# Designing a minibinder against a Letharia AA1-like domain

A tryptophan on one of the strands of the AA1-like domain-containing protein from Letharia lay within the site addressed by this 70-residue minibinder. All structures and binding effects described here were computed, and none is an experimental result.

Target sequence: MRLISPSLLASLALAAPYVSGQACSKHQSWNISELAIFTAAPGGESSDLIDFAVVDPLVDYHVNPSESWNYFCQRQLPAGNAGSLADPVDYYTCIGSPTQFKWDGVRLSLKEVVECGGNNVTATGTSKPVFATDCYATDANGADGEWCLATYDFNITITFT

Starting binder: MKKFRPHWYKTNETNLQKAKEAVLAAAKKLGLEPEVKEQPGVIRIRLSNGTKISLWLLEGKADILINTYD

This is the structural model for those sequences.
């Protein structure tokens, strides 16, 4: 009898139970909540800011058992409010996760690299238009400007590549 | 859906832990019990009345975002 080939042994070893698990299911979504956009008053010391919370099905931890989300994402313009909060090209890193987000002024996009079946894959997705239309002016003690809020949670369907 | 109200404050504090201690002291003066959770680059504090506070450094100074709920 010929010996079992080393390639068969290696194939069985490489087929070891690294399971992609639930993290790479095609039917997963990020859930976005508490999206808030601050528009700074002209000539003030504040700058524009976007902030939102994420429930991420691709991570297996929570920040706090009583919290309904895993991490949050935020971008603040530099002092003097130079540039635009809406950036249709660049991604920015979230806080408490290497996940990145992009806000183009209408739609929110997320990007995250995860491991599936021993390989890194990129999870991406873009929301439907987000309506942050519940607006109010800030009080005199806070940053001078206007908050506009999305008063609803929404999902971003994940595509793995 | 529960309505939330963000409030954003900029400070001149350059030490995030000192900013945390100031927030904790203020919460205690108001009779609110804080729960602290630290993540890379951010300190999150939940108060017993449901208020959520985030502290982080931007350009070397502590920013405070406070979410209150109606």
């Amino acid at each position: 009898m010929r010996l079992i080939s080393p390639s068969l042994l290696a194939s069985l070893a490489l087929a070891a139970p690294y399971v992609s698990g639930q993290a790479c299911s095609k039917h997963q979504s990020w859930n976005i909540s508490e999206l808030a956009i601050f528009t700074a008053a002209p000539g003030g010391e504040s700058s524009d800011l976007i902030d939102f919370a994420v429930v991420d099905p691709l991570v297996d931890y929570h920040v706090n058992p009583s919290e309904s989300w895993n991490y949050f994402c935020q971008r603040q313009l530099p002092a003097g409010n130079a540039g635009s909060l809406a950036d249709p090209v660049d991604y920015y890193t979230c806080i408490g996760s290497p996940t990145q987000f992009k806000w183009d002024g209408v739609r929110l996009s997320l990007k995250e690299v995860v491991e599936c079946g021993g390989n890194n894959v990129t999870a991406t997705g873009t929301s439907k238009p987000v309506f942050a239309t519940d607006c109010y002016a800030t009080d005199a003690n806070g940053a001078d400007g206007e908050w506009c809020l999305a008063t609803y949670d929404f999902n971003i369907t994940i595509t793995f590549t | 859906m529960k309505k939330f109200r963000p409030h954003w404050y900029k400070t001149n504090e350059t030490n995030l832990q000192k900013a945390k201690e100031a927030v904790l002291a203020a919460a205690k003066k108001l009779g609110l019990e804080p729960e602290v959770k630290e993540q890379p680059g951010v300190i999150r504090i939940r108060l017993s009345n449901g208020t959520k506070i985030s502290l982080w450094l931007l350009e070397g100074k502590a920013d405070i975002l406070i979410n209150t709920y109606d």

That tryptophan, target W147, met the binder's first strand, as did target Y136, F38 and L49. Other binder strands faced target W69, F72, Q74 and Q76. Each mutant was made from the best design so far, called the parent, and compared with it.

## 1. Positions 39 and 58

Q to I at position 39, with L to S at position 58, was predicted to strengthen binding. On binder strand 2, isoleucine traded glutamine's contact with target G96 for hydrophobic packing against target I95. On strand 4, serine hydrogen-bonded to target Q76, where leucine had only packed. Binder E59 also gained a hydrogen bond to the backbone of target A79. Either replacement could have helped, and both were carried forward.

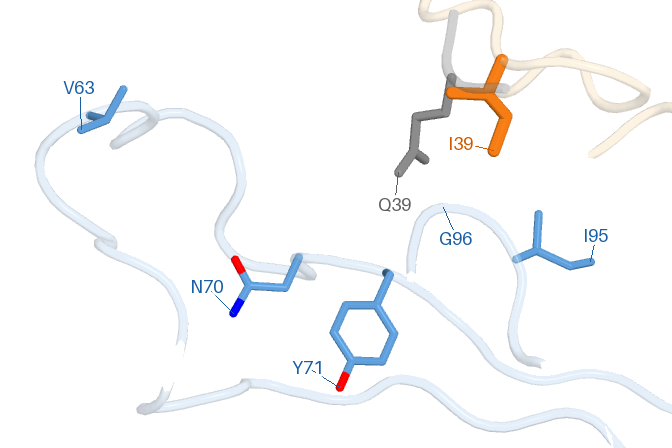
Q to I at binder position 39 near target I95 and G96, with the old side chain gray, the new one orange and target residues blue. Each close-up shows one of several predicted models, with close polar atoms joined by dashes; a bond that most other predictions lack is treated as absent in the text.

## 2. Positions 8 and 9

With W to F at position 8 and Y to H at position 9, the binder was predicted to bind far worse and could not be placed reliably. Both positions lay on strand 1. The parent's W8 had nestled among target F38, S47, L49, Q76 and A143, and its Y9 against target N141 and G142. Smaller rings may have covered these surfaces poorly.

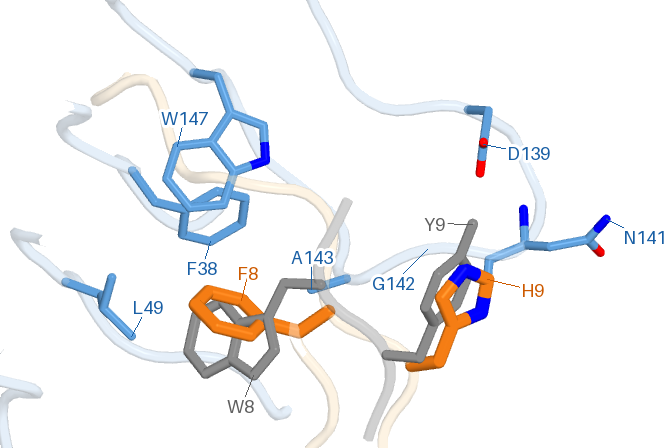
W to F at position 8 and Y to H at position 9, overlaid on the parent's pose near target F38, L49, N141 and G142.

## 3. Positions 6 and 46

P to F at position 6, plus R to S at position 46, came out far behind in the prediction, with no dependable pose. Binder P6 had packed against target W147 and L149, its backbone hydrogen-bonding to target Y136 and W147. Binder R46, on strand 3, had touched target W69. Phenylalanine may have crowded the backbone pairing, or serine may have been too short.

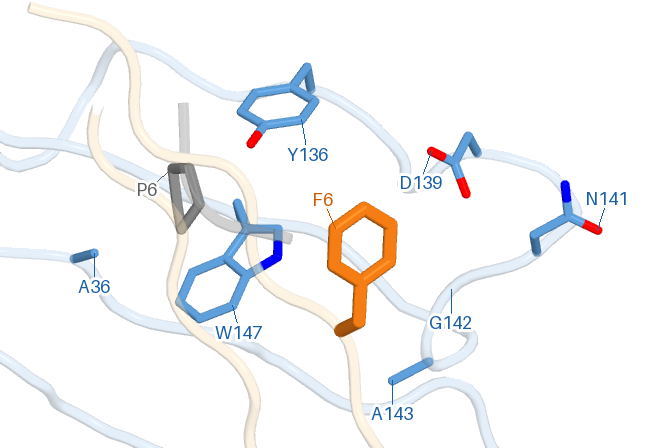
P to F at position 6, overlaid on the parent's pose near target A36, Y136 and W147.

## 4. Positions 6 and 59

The modelled interaction got much weaker with P to S at position 6 and E to D at position 59, and its geometry became uncertain. Serine offered little nonpolar surface for target W147 and L149. In the binder loop, the shorter aspartate may have fallen short of target A79.

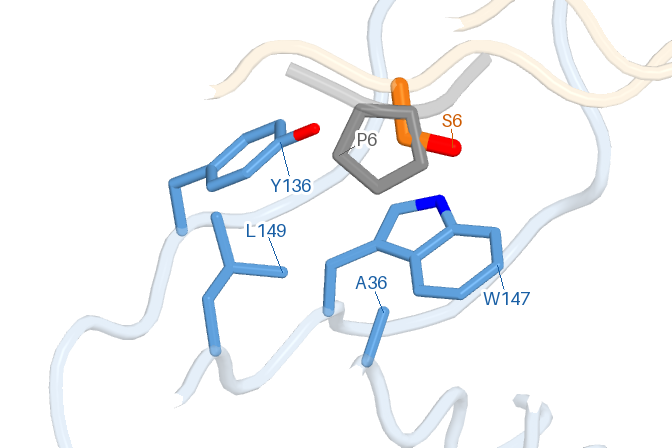
P to S at position 6, overlaid on the parent's pose near target W147 and L149.

## 5. Positions 44, 59 and 65

R to N at position 44, E to D at position 59 and L to A at position 65 were together predicted to diminish binding sharply. No trustworthy complex emerged. Binder R44 on strand 3 had lain against target W69 and F72, E59 had reached target A79, and L65 on strand 5 had met target D51 and W147. Every replacement shortened a contacting side chain, so none could be singled out.

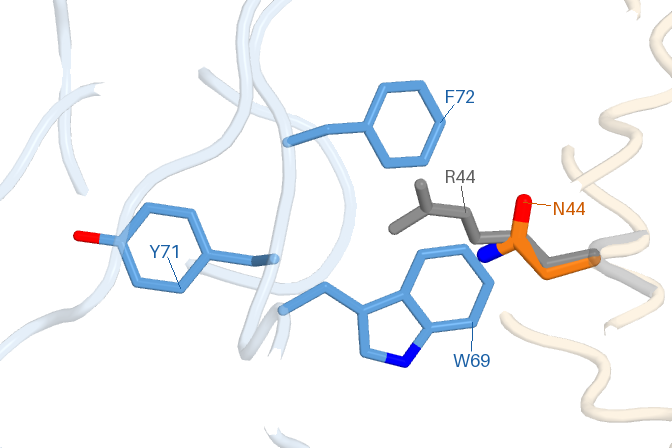
R to N at position 44, overlaid on the parent's pose near target W69 and F72.

## 6. Positions 8, 9 and 46

A mutant with W to T at position 8, Y to Q at position 9 and R to Y at position 46 was predicted to bind far worse, without settling into a clear pose. Strand 1 lost the rings that had covered target F38, L49, N141 and G142, a plausible cause. The effect of tyrosine near target W69 remained unknown.

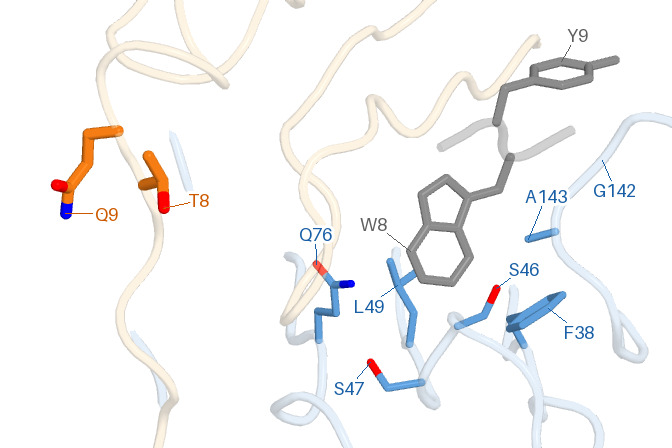
W to T at position 8 and Y to Q at position 9, overlaid on the parent's pose near target F38, L49 and G142.

## 7. Positions 39 and 63

I to Q at position 39 and D to P at position 63 left the mutant far behind in the prediction, its placement unresolved. Binder I39 had packed against target I95, while D63 only grazed target Q76. The starting design had accommodated Q39, so suspicion fell on proline, which lacks a backbone NH and could have disrupted strand 5.

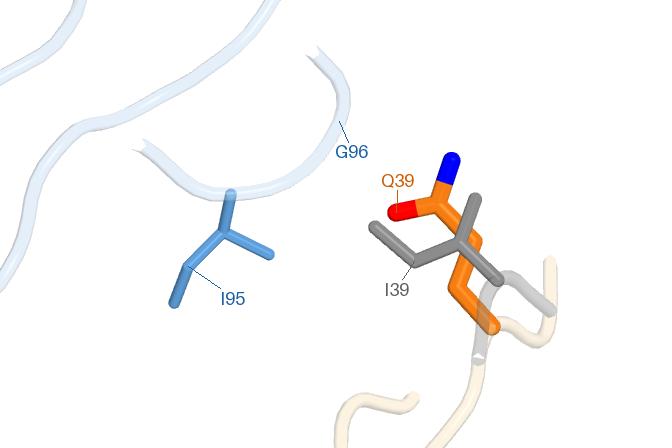
I to Q at position 39, overlaid on the parent's pose near target I95 and G96.

## 8. Position 10

K to D at position 10 was predicted to weaken binding severely, leaving no convincing pose. The lysine on strand 1 had rested against target E45 and S46. Reversing its charge beside a glutamate probably introduced repulsion.

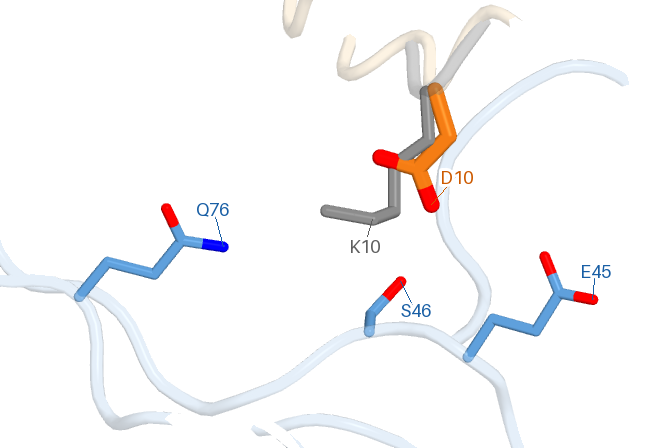
K to D at position 10, overlaid on the parent's pose near target E45 and S46.

## 9. Position 54

After S to I at position 54, the modelled interaction got weaker. Serine on strand 4 had scarcely reached target F72, whereas isoleucine packed against it. The added contact did not explain the decline, though isoleucine may have been too bulky or too nonpolar here.

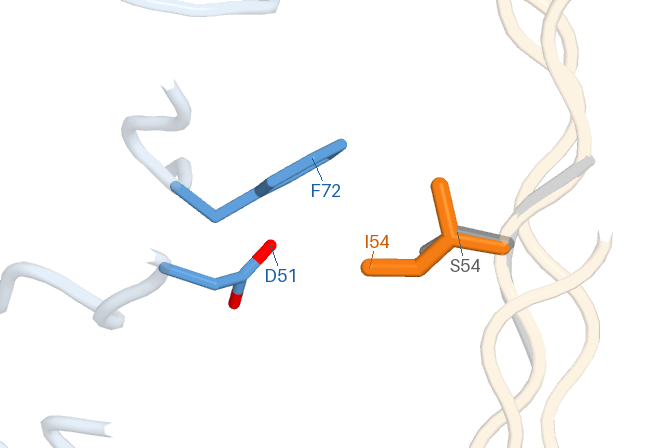
S to I at position 54 near target D51 and F72.

## 10. Positions 9, 44 and 52

Y to D at position 9, R to G at position 44 and K to Y at position 52 were predicted to diminish binding greatly, and no reliable pose was found. The binder gave up the ring facing target N141 and G142 and the side chain lying across target W69 and F72. It also lost the strand 4 lysine that had touched target W69 and formed a salt bridge with target E34. Any of these could have mattered.

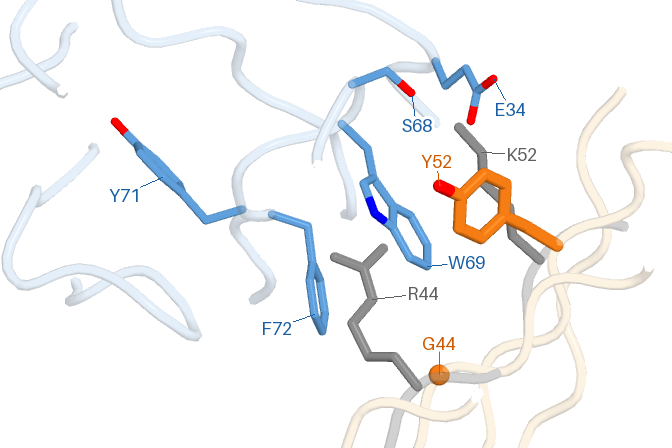
K to Y at position 52 and R to G at position 44, overlaid on the parent's pose near target E34, W69 and F72.

## 11. Positions 6, 12 and 25

P to I at position 6, N to E at position 12 and A to E at position 25 came out ahead in the prediction. Isoleucine, well suited to a strand, kept the backbone bonds to target Y136 and W147 and packed against target A36 and W147, though no longer L149. Binder W8 gained contact with target W147, and Y9 hydrogen-bonded to target D139. Binder K3 lost its salt bridge with target D134, while F4 and R44 left target A36 and W69, respectively.

Loop position 12 and helix position 25 had no lasting target contact before or after, making I6 the likeliest, though unproven, contributor. This mutant became the parent.

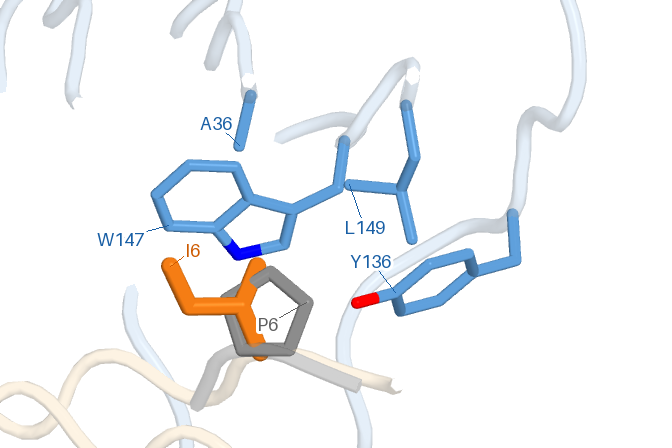
P to I at position 6 near target A36, Y136, W147 and L149.

## 12. Position 8

On its own, W to T at position 8 was predicted to bind far worse, with no well-defined pose. The tryptophan had spanned target F38, S46, S47, L49, Q76, A143 and W147, and its backbone had paired with that of A143. Threonine presumably could not fill this space, which may also have sufficed to explain mutant 6.

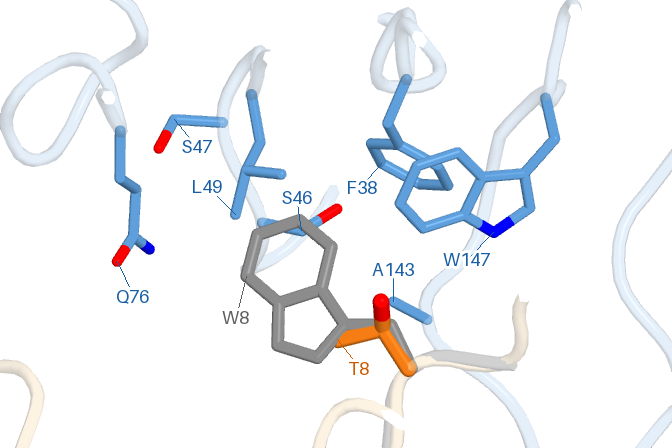
W to T at position 8, overlaid on the parent's pose near target F38, L49, A143 and W147.

## 13. Positions 3 and 9

The modelled interaction got far weaker with K to W at position 3 and Y to Q at position 9, and the binder's placement was doubtful. Binder K3, in a loop, had only brushed target D134. Y9 had bonded to target D139 and covered N141 and G142, so its loss seemed the likelier cause, although the bulky tryptophan could have interfered too.

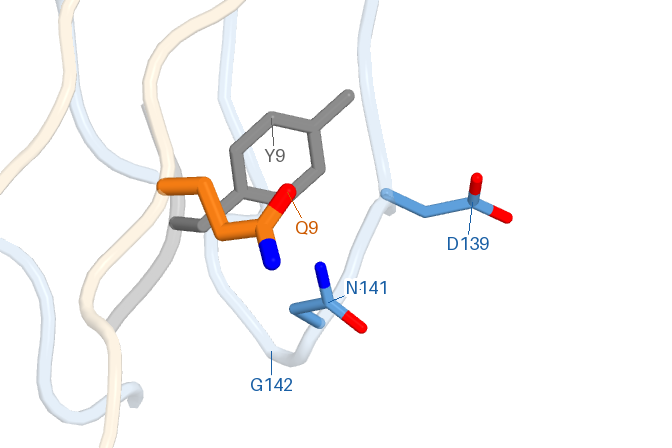
Y to Q at position 9 near target D139, N141 and G142.

## 14. Position 54

S to T at position 54 was predicted to boost binding. Serine had made no consistent contact in this parent, and threonine packed against target F72. Unlike the isoleucine of mutant 9, it added just a methyl group and kept the hydroxyl, which apparently suited the space. T54 was retained.

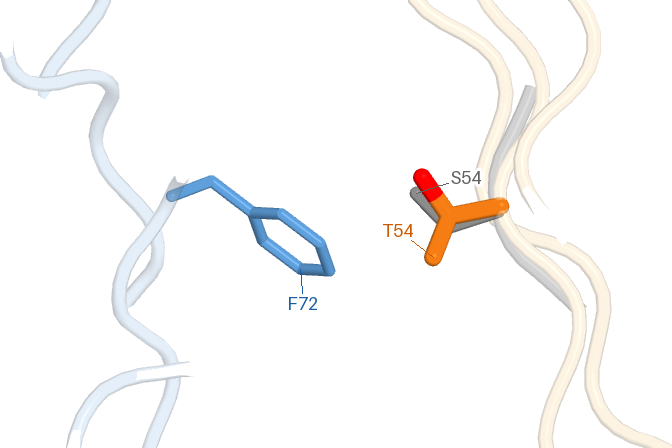
S to T at position 54 near target F72.

## 15. Positions 1 and 39

With M to T at position 1 and I to L at position 39, the binder was predicted to bind better. Leucine reached target G96 as well as I95, perhaps fitting that loop more closely. At the binder's N-terminus, threonine only skimmed target T151, where methionine had packed. Binder Y9 also gained packing against target D139. The contributions were not separated, and both replacements passed into the parent.

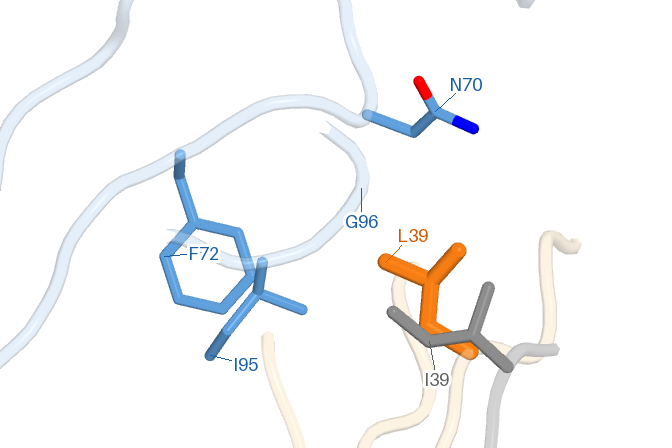
I to L at position 39 near target I95 and G96.

## 16. Positions 6 and 65

I to P at position 6, with L to K at position 65, came out behind in the prediction. Proline packed against target Y136, W147 and L149 but lost A36 and the backbone bond to W147. Lysine kept leucine's contacts with target D51 and W147 and added a salt bridge to D51. That bridge evidently did not offset the losses, which included binder Y9's hold on target D139 and L39's contact with target G96.

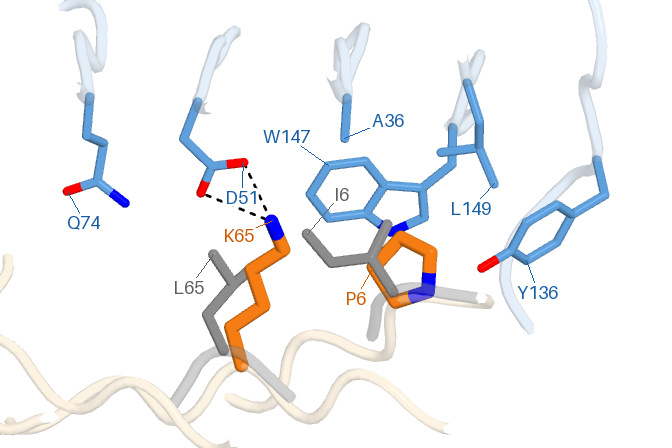
I to P at position 6 and L to K at position 65 near target A36, D51, Y136 and W147.

## 17. Positions 1 and 56

T to H at position 1 and W to S at position 56 were predicted to weaken binding greatly, and the binder shifted. Neither new residue held a target contact. Binder T1 had hardly engaged target T151, but W56 on strand 4 had packed against target L49 and Q74 and hydrogen-bonded to Q76, making it the more probable loss. Binder Y9 also left target D139, and binder E35 left target W69.

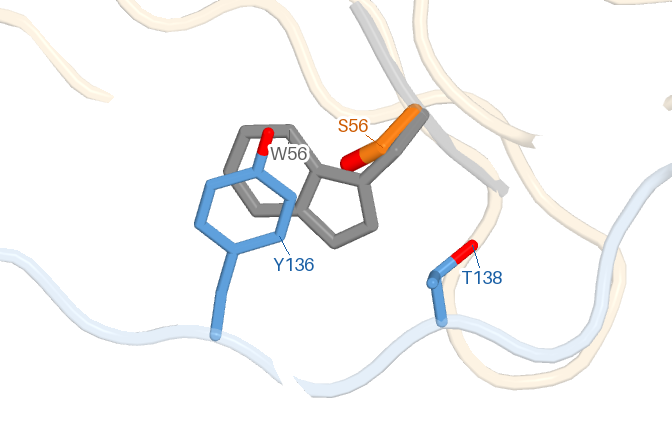
W to S at position 56 with target Y136 and T138, the parent overlaid on the mutant's pose.

## 18. Positions 9, 35 and 59

Y to F at position 9, E to I at position 35 and E to D at position 59 fell far behind in the prediction. Phenylalanine still covered target N141 and G142 but had no hydroxyl for target D139. On strand 2, position 35 exchanged packing against target W69 for a faint touch of S66, and position 59 lost its marginal contact with target A79.

Binder K37 left target W69 and N70, and L39 moved from target I95 to V63. Binder R46 gained a hydrogen bond to the backbone of target S66 and a salt bridge with target E67, apparently too little to compensate. No replacement could be blamed alone.

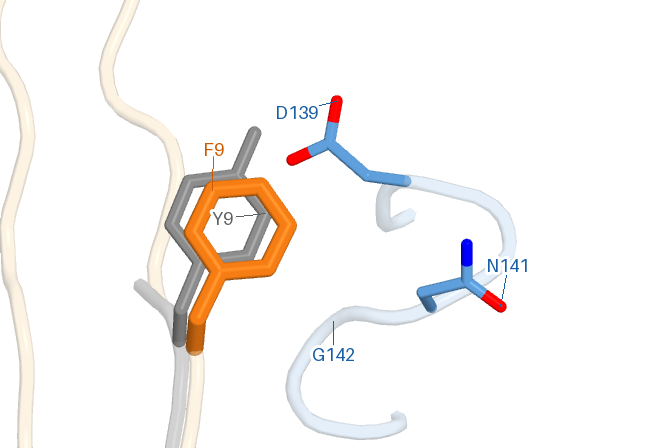
Y to F at position 9 near target D139, N141 and G142.

## What the predictions favored

Mutant 15 was the best design overall, with a confidently modelled interface, and was predicted to bind far better than the start. It carried T1, I6, E12, E25, L39, T54 and S58.

Final binder: TKKFRIHWYKTEETNLQKAKEAVLEAAKKLGLEPEVKELPGVIRIRLSNGTKITLWLSEGKADILINTYD

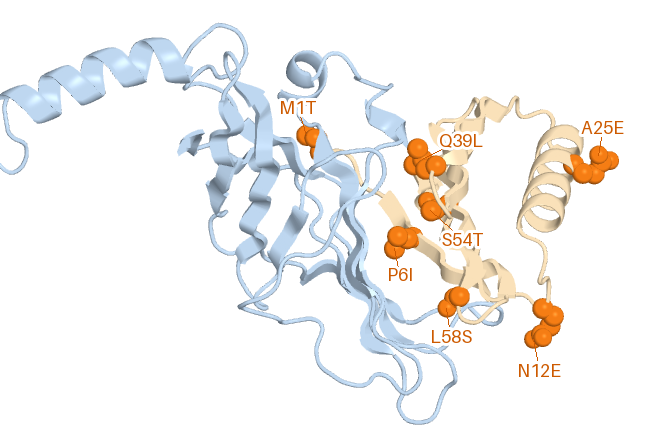
The final complex, with the target pale blue, the binder pale orange and side chains that differ from the start as orange spheres.

The predictions favored a first strand that hydrogen-bonded to target Y136, W147 and A143. It carried a branched hydrophobic residue at position 6, tryptophan at 8, tyrosine at 9 for target D139, and lysine at 10. Binder F4 and R5 extended this surface to target L149 and D134.

Elsewhere, they favored leucine at binder position 39 for target I95 and G96, and threonine at 54 for target F72. Binder W56 and the small, polar S58 engaged target Q76, with L65 against target W147. Long side chains at binder positions 35, 37, 44 and 46 lay against target W69, and binder K52, N67 and Y69 bonded to target E34.

The clearest things to avoid, each tested alone, were a small residue such as threonine at position 8, aspartate at 10 and isoleucine at 54. Replacing Y9, shortening R44, W56 or E59, and putting proline at 63 were also disfavored in the predictions, though only alongside other replacements.